# Mutating a nanobody against a DUF86 domain-containing protein

The target, a DUF86 domain-containing protein from Oceanospirillales: MTSTTILEATEKLDQFIHVLDDLYWESSQMEHKDILHNLARNLTDELIELHKVSIQDGHFKYEPISEQLRTISPQLAWLGDNLSMVARRTRTFSDAQPMVREIQMLIN

The starting nanobody, numbered sequentially along the chain: QVQLQESGGGLVQPGGSLRLSCAASGTLLRFFLSGWYRQAPGKERELVASIGFGGRTNYAESVEGRFTISRDNVKNTLYLQMNSLKPEDTAMYYCRDDDLGSWGQGTQVTVSS

The predicted pose of the binder on its target:
């Protein structure tokens, strides 16, 4: 199993947070917005920690830094199962669908 | 308690530039869903620019193309770059984040020839 580097994880997290931003603005229900907000907050906290890593160390294997990151797995699973209700635009849905699975694998 | 401190205002001629900064102090919170607002004498406070947790930005029509909002989550600082300033931009400028409460005292921007 090929491990993900810190640089690769940083890029994946950054890309997914941008998609969460689009999902947040497209969703019409406060319950959905609350889930997206919590996902984005925890992933943003992790991204901030990764940006502190020296660029020379970016090729090392990624391991989740924040302890709270694993707490979002149920909400991330929910998003994957309900993405068609959250994403209003076909492009946002198509972008988000593979990323949810990638992030699930990354934080496990 | 988080305290927001705006800085970078001043007196500038039309066409000039200023960069406003907003620093958070106290208990660490990051800028997440943030904005810059302004209030001219005799007018209501209005949103000038906003930035979402993924970096999506929105601007008031009156400043679009001239102002740029940005965020540095390492320094925990929010910025507003203001270019091509006009007398109509004269106001007290405030920063705010969705998770943070009170308005600060702001920073004055005055554009006059």
């Amino acid at each position: 199993m090929t491990s993900t580097t810190i640089l690769e994880a940083t890029e994946k997290l950054d890309q997914f947070i941008h998609v969460l931003d689009d999902l947040y603005w497209e969703s019409s229900q406060m319950e959905h917005k609350d889930i997206l907000h919590n996902l984005a907050r925890n992933l943003t906290d992790e991204l901030i920690e990764l940006h502190k890593v020296s660029i020379q160390d970016g090729h090392f294997k990624y391991e989740p830094i924040s302890e709270q990151l694993r707490t979002i797995s149920p909400q991330l699973a929910w998003l994957g199962d309900n993405l068609s209700m959250v994403a209003r635009r076909t492009r946002t849905f198509s972008d988000a669908q593979p990323m949810v699975r990638e992030i699930q694998m990354l934080i496990n | 308690q988080v305290q927001l401190q705006e800085s970078g205002g001043g007196l500038v001629q039309p066409g000039g530039s200023l960069r406003l900064s907003c620093a958070a102090s106290g208990t660490l919170l990051r800028f997440f869903l943030s904005g810059w607002y302004r209030q001219a004498p005799g007018k209501e406070r209005e949103l000038v620019a906003s930035i979402g947790f993924g970096g999506r930005t929105n601007y008031a029509e009156s400043v679009e193309g001239r102002f740029t909002i940005s965020r540095d989550n390492v320094k925990n600082t929010l910025y507003l770059q203001m270019n091509s300033l006009k007398p109509e931009d004269t106001a007290m400028y405030y920063c705010r984040d969705d998770d943070l409460g009170s308005w600060g005292q702001g920073t004055q921007v005055t554009v006059s020839s």

Every structure and outcome here is computed, not measured in an assay.

1. Is F53D a good idea or a bad idea for predicted binding? F53 sits in the binder's CDR2 loop. The starting sequence, our initial working design, has no reliable placement on the target, so its contacts are unknown. Result: a bad idea, as predicted binding drops. The mutant has no reliable placement either. Trading an aromatic ring for a negative charge may remove useful hydrophobic surface.

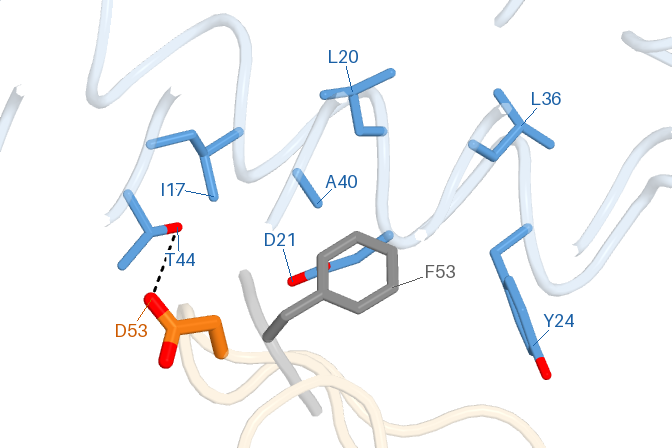
F53D near target L20, D21 and Y24, with the old side chain gray, the new one orange and target residues blue. Each close-up shows one of several predicted models, with close polar atoms joined by dashes; only those that persist from model to model count as bonds in the text.

2. What does G54Q do to the interaction? It adds a long polar side chain to CDR2, at a glycine with no established partner. Result: nothing notable, as the predicted interaction stays about level. The binder's position remains uncertain, and we keep the glycine.

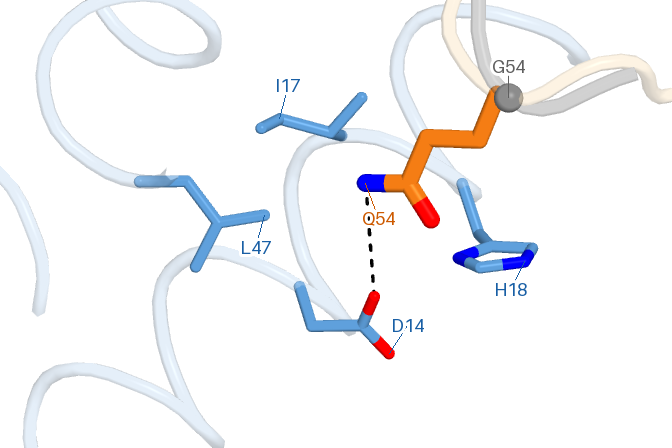
G54Q with the two binders overlaid, near target D14, I17 and H18.

3. Is F32L+F53Y+G55F predicted to make the binder stick better? This shrinks a CDR1 side chain, adds a hydroxyl to F53 and replaces a CDR2 glycine with an aromatic residue, all at sites without known contacts. Result: no, modelled binding gets worse. No clear complex emerges, and the loss cannot be assigned to any one mutation.

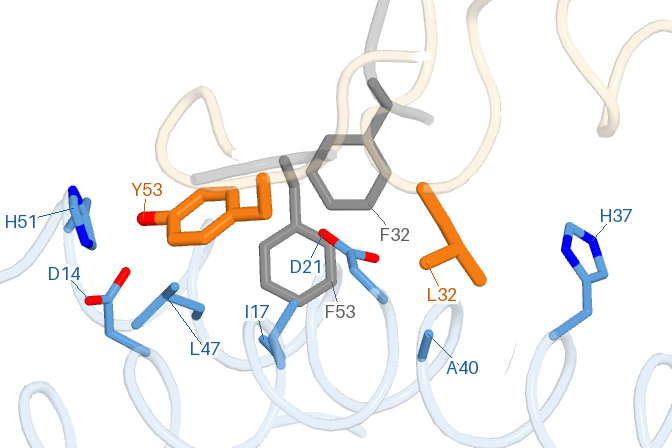
F53Y and F32L with the two binders overlaid, near target D21, H37 and A40.

4. If we order F53Q+D99M, is the expected binding better or worse? The CDR2 ring becomes a polar amide and a CDR3 acid becomes hydrophobic. Neither old residue has an identifiable partner. Result: worse, since expected binding falls. The placement is still unresolved. Every mutant so far that replaces F53 has lost ground, though D99M could be responsible here.

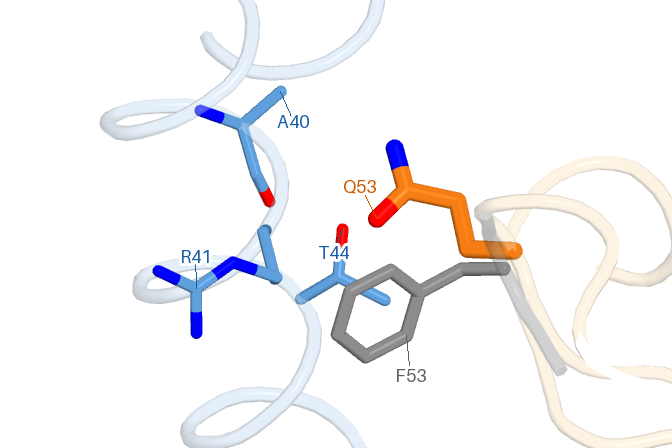
F53Q with the two binders overlaid, near target A40, R41 and T44.

5. Which bin does the prediction put F32W in: stronger, weaker or no change? It enlarges a CDR1 ring whose contacts are unknown. Result: a weaker binder, by prediction. Extra aromatic surface is evidently not enough, and without a trustworthy complex the reason stays open.

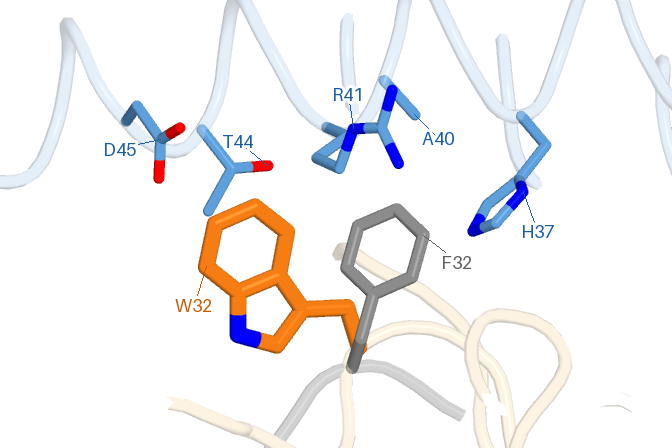
F32W near target H37, A40, R41 and T44.

6. G54E: good idea or bad? This puts an acid in place of the CDR2 glycine, which still has no defined partner. Result: a bad idea, with computed binding falling. The binder remains unplaced. The similarly sized glutamine was neutral, so the negative charge may be the problem.

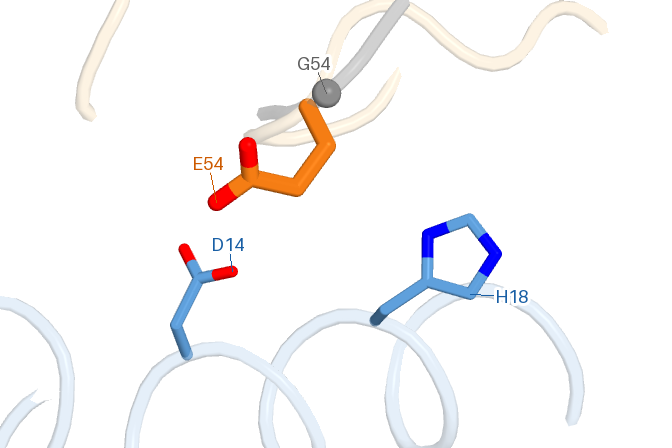
G54E with the two binders overlaid, near target D14 and H18.

7. What does R30K+R56A do to the interaction? It keeps a positive charge in CDR1 and removes one from CDR2, and neither arginine has known contacts. Result: it loosens the predicted interaction. Losing a positive charge could hurt against this acid-rich target, but there is no dependable structure to check, and either mutation could be the cause.

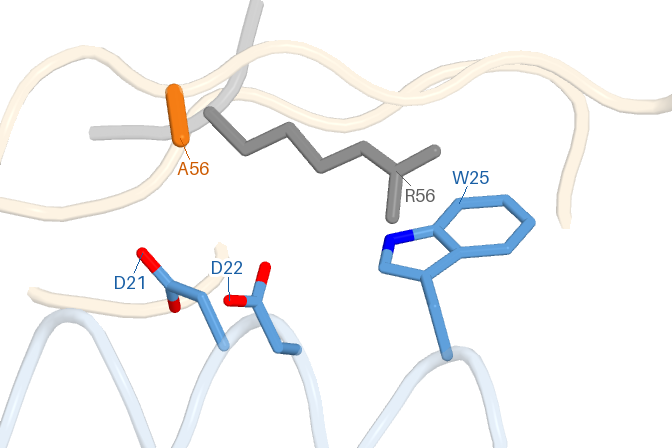
R56A near target D21, D22 and W25.

8. Is F32D expected to help the binder stick? It replaces the CDR1 phenylalanine, whose partners remain undefined, with a small acid. Result: no, predicted binding worsens. The complex is again uncertain. With tryptophan and aspartate each losing on their own, phenylalanine may offer a useful combination of size and hydrophobicity.

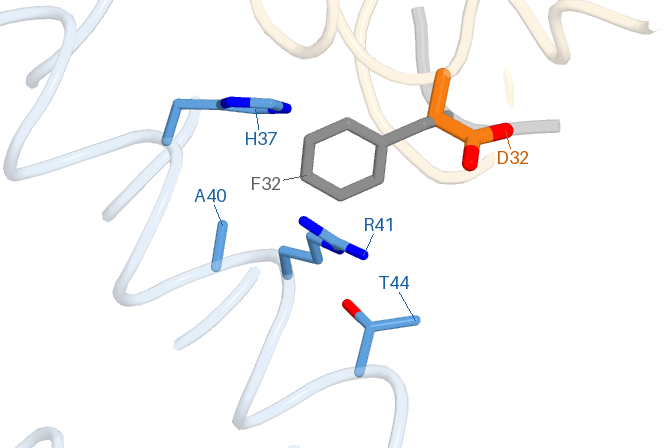
F32D near target H37, A40, R41 and T44.

9. Is G52F+G54S+D99H predicted to bind better or worse than the working design? Two CDR2 glycines gain side chains, and the CDR3 aspartate becomes histidine. None of the three has established contacts. Result: better, as predicted binding improves, and this becomes the working design. The binder now has a credible position on the target's helices. F52 rests against target D21 and W25. S54 lies against target I17 and H18 and hydrogen bonds to target D21 through both backbone and side chain. H99 touches target D34 and hydrogen bonds to it, where the old aspartate would presumably be repelled. All three make contacts, so the credit belongs to the set.

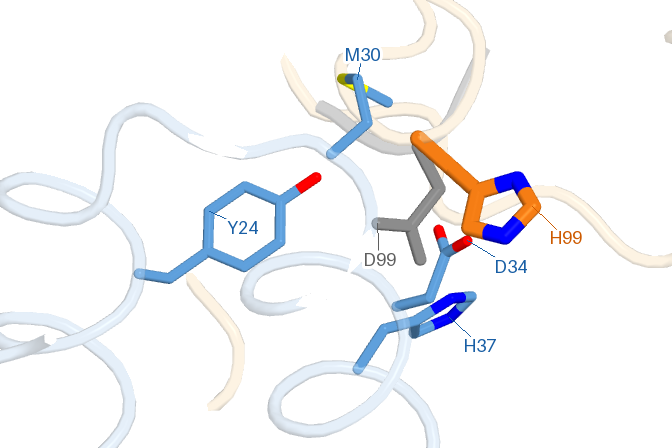
D99H with the two binders overlaid, near target Y24, M30, D34 and H37.

10. Stronger, weaker or no change: where does the prediction put R30K+F31H? In CDR1, R30 presses against target R41, placing two positive charges close together, while F31 has no consistent partner. Result: a much weaker binder, as modelled. The defined binding position is lost. Lysine would retain the repulsion, and histidine might alter the loop's shape, but the contacts do not explain so large a drop.

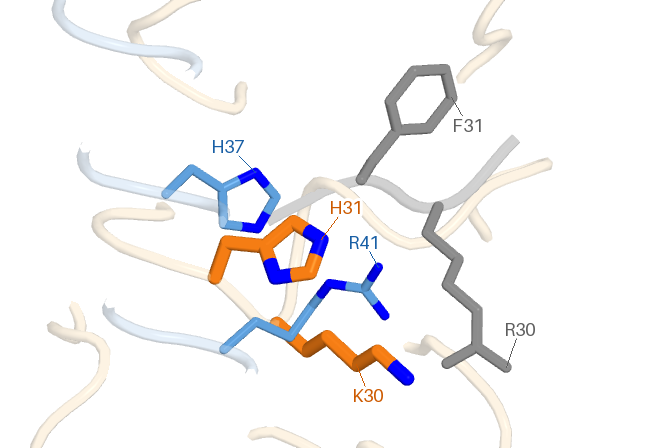
R30K and F31H overlaid on the working design's complex, near target H37 and R41.

11. Is F31L+S54M+L100G a good idea or a bad one? F31 in CDR1 and L100 in CDR3 make no lasting contact, whereas S54 touches target I17 and H18 and hydrogen bonds to target D21. Result: a bad idea, with a large fall in predicted binding. The binder no longer settles into place. Methionine's lack of a hydroxyl rules out the serine's side-chain bond, making S54M a plausible suspect, though the other mutations may contribute.

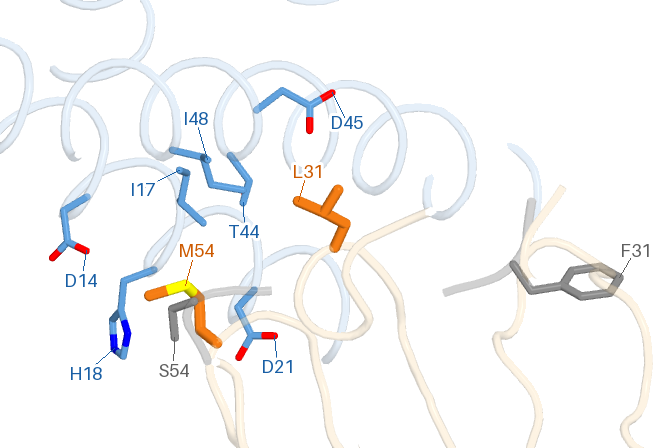
S54M and F31L, with target residues including I17, H18 and D21.

12. What does F32Y+F52I+D98Q do to the interaction? F32 only grazes target H37, F52 lies against target D21 and W25, and D98 in CDR3 has no regular partner. Result: it greatly loosens the computed interaction. The placement becomes unreliable. Branched isoleucine may be a poor substitute for the flat ring at 52, but these mutations are not tested separately.

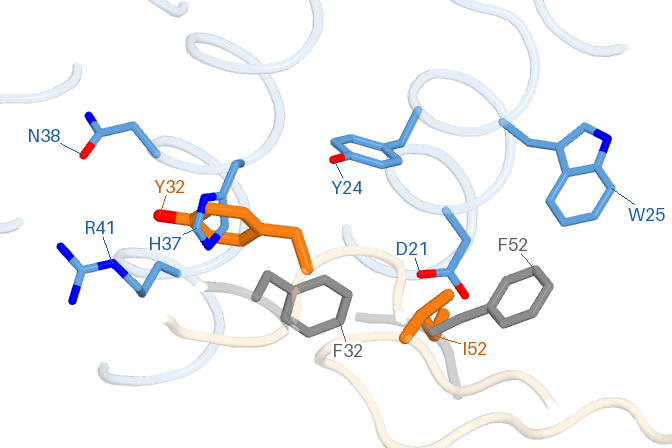
F32Y and F52I overlaid on the working design's complex, near target D21, W25 and H37.

13. Is L29Y+F31L predicted to make the binder stick better? It adds a ring at one CDR1 position and removes one at another, and neither old residue touches the target consistently. Result: yes, predicted binding improves greatly, and both mutations enter the working design. Y29 just brushes target H37, and L31 has no stable contact. The clearer gains are elsewhere: R56 now meets target D21 and forms a salt bridge with it, and framework residue V74 reaches target I48. The pair may reshape CDR1 so that the whole binder sits better.

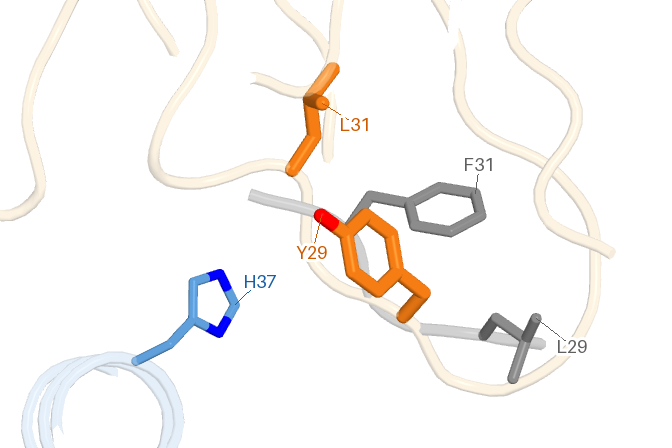
L29Y and F31L with the two binders overlaid, near target H37.

14. If we order S54T, is the expected binding better or worse? It adds a methyl group to the serine that sits against target I17 and H18 and hydrogen bonds to target D21. Result: far worse, as expected binding drops sharply. The mutant has no dependable placement. Threonine keeps the hydroxyl, so its branch probably crowds the helix or turns that hydroxyl away from target D21.

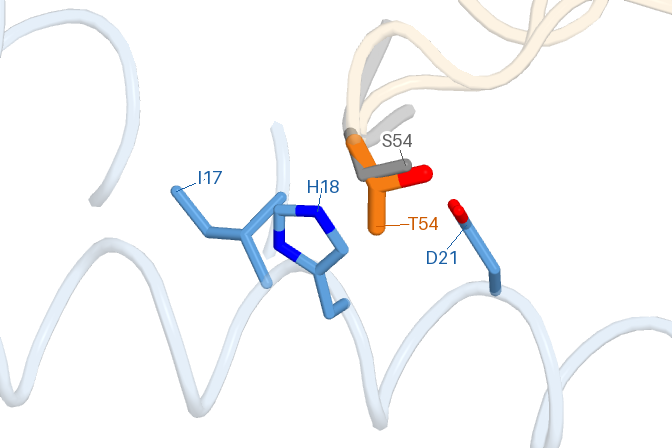
S54T overlaid on the working design's complex, near target I17, H18 and D21.

15. Into which bin does R30D+S54N fall? R30 now touches target R41 and D45, forming a salt bridge with the latter, and S54 holds its hydrogen bonds to target D21. Result: a much weaker binder, in the prediction. The complex loses its definition. Aspartate could repel target D45, and asparagine may be too large for a site that already rejects threonine. Either or both could account for the loss.

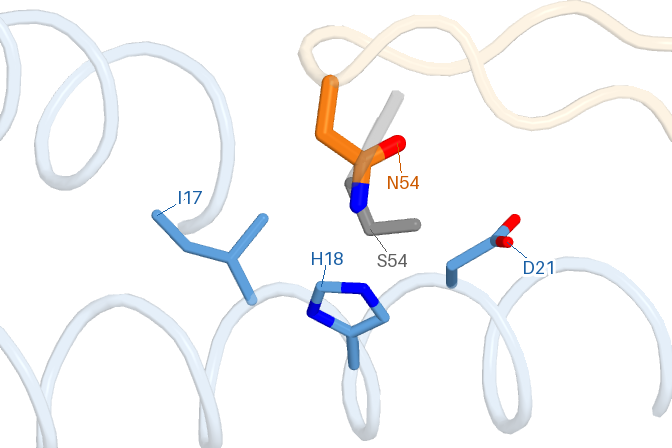
S54N near target I17, H18 and D21.

16. L33I: good idea or bad? L33, in CDR1, rests on target Y24, and isoleucine is the same size with a different branch point. Result: a bad idea, as modelled binding declines. I33 still touches target Y24, but other contacts shift. F32 gains packing with target H37, and D98 replaces H99 as the hydrogen-bond partner of target Y24. R56 loses its packing with target D21, and V74 leaves target I48. The altered shape probably nudges the binder into a poorer fit.

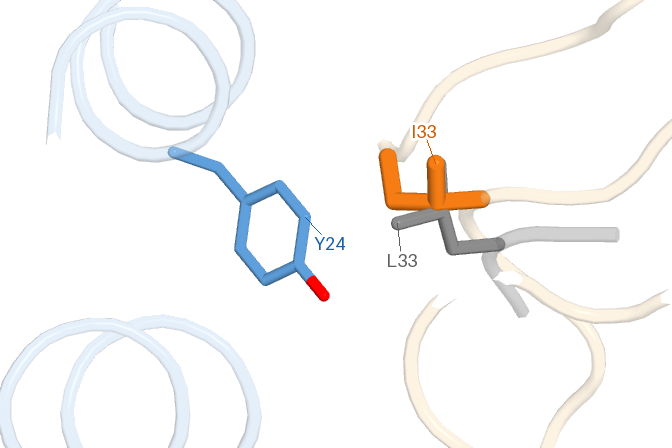
L33I near target Y24.

17. What does F52G+S54A+H99D do to the interaction? F52 covers target D21 and W25, and S54 hydrogen bonds to target D21. H99 lies among target Y24, K33, D34 and H37, hydrogen bonding to Y24 and D34. Result: it loosens the predicted interaction by a wide margin. G52 scarcely reaches the old partners, while A54 stays against the helix with only the backbone bond to target D21. D99 finds a hydrogen bond to target H37 and a salt bridge to target R41. Elsewhere, R30, F32 and R56 gain packing, but the R56 salt bridge and the V74 contact disappear. The new interactions apparently cannot replace the lost rings and hydroxyl.

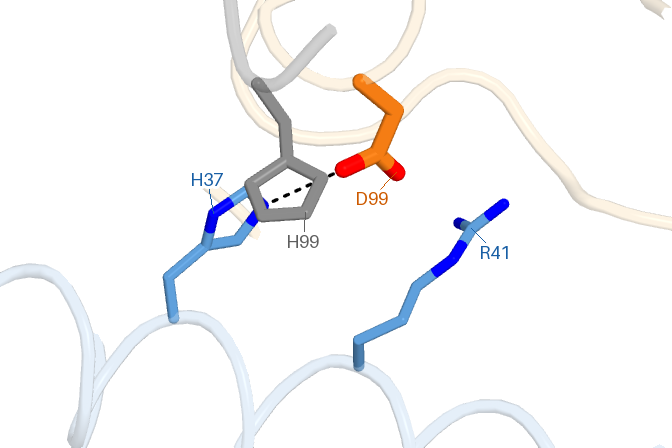
H99D with the two binders overlaid, near target H37 and R41.

18. Is R30Y expected to make the binder stick better? It puts a neutral aromatic residue in place of the arginine that touches target R41 and forms a salt bridge with target D45. Result: yes, predicted binding improves, and R30Y joins the working design. Y30 itself has no persistent contact, and R56 gives up its packing and salt bridge with target D21. However, Y29 now settles against target R41, and F32 against target H37. Removing a positive charge beside target R41 may let these rings fit better, although the loss with R30D+S54N cautions against assuming that any replacement will do.

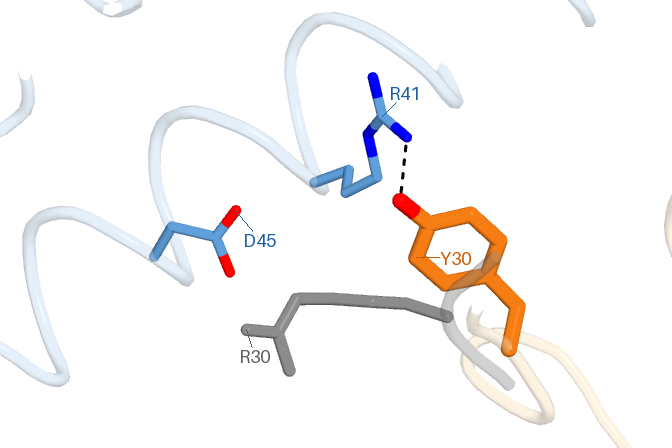
R30Y near target R41 and D45.

The best design overall is L29Y+R30Y+F31L+G52F+G54S+D99H, which has a confidently modelled interface and is predicted to bind far better than the start.

Its sequence: QVQLQESGGGLVQPGGSLRLSCAASGTLYYLFLSGWYRQAPGKERELVASIFFSGRTNYAESVEGRFTISRDNVKNTLYLQMNSLKPEDTAMYYCRDDHLGSWGQGTQVTVSS

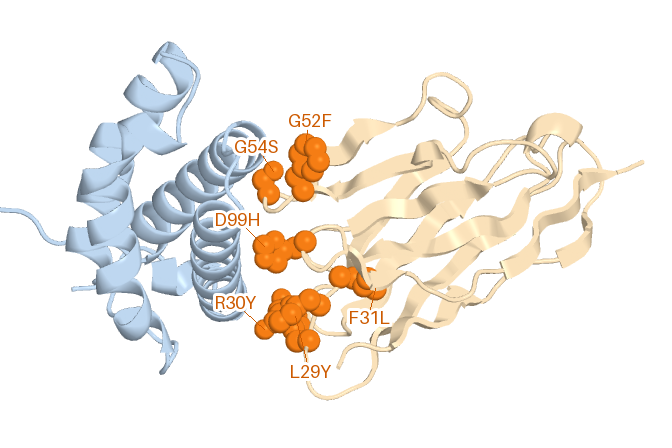
The final complex, with the target pale blue, the binder pale orange and the side chains that differ from the start as orange spheres.

So what does this target want? The predictions favor aromatic and hydrophobic side chains laid across its helices. The binder's F53 covers target L20, D21, Y24, L36, H37 and A40, and F32 covers target H37, A40, R41 and T44. Around them, Y29 meets target R41, L33 meets target Y24, F52 meets target D21 and V74 meets target I48.

They also favor a few well-placed polar groups. Serine at 54 fits against target I17 and H18 and hydrogen bonds to target D21, as does the backbone of F53. Histidine at 99 hydrogen bonds to target Y24 and D34 while touching target M30, K33 and H37. Arginine at 56 ends up in a salt bridge with target D22. Y30 and L31 make no steady contact, so any help they give is probably indirect.

The predictions argue against acids at binder positions 32, 53 and 54, tryptophan at 32, isoleucine at 33 and replacing the serine at 54 with something larger. Support for F52, H99 and L31 comes only from combined mutations, so their individual worth is less certain.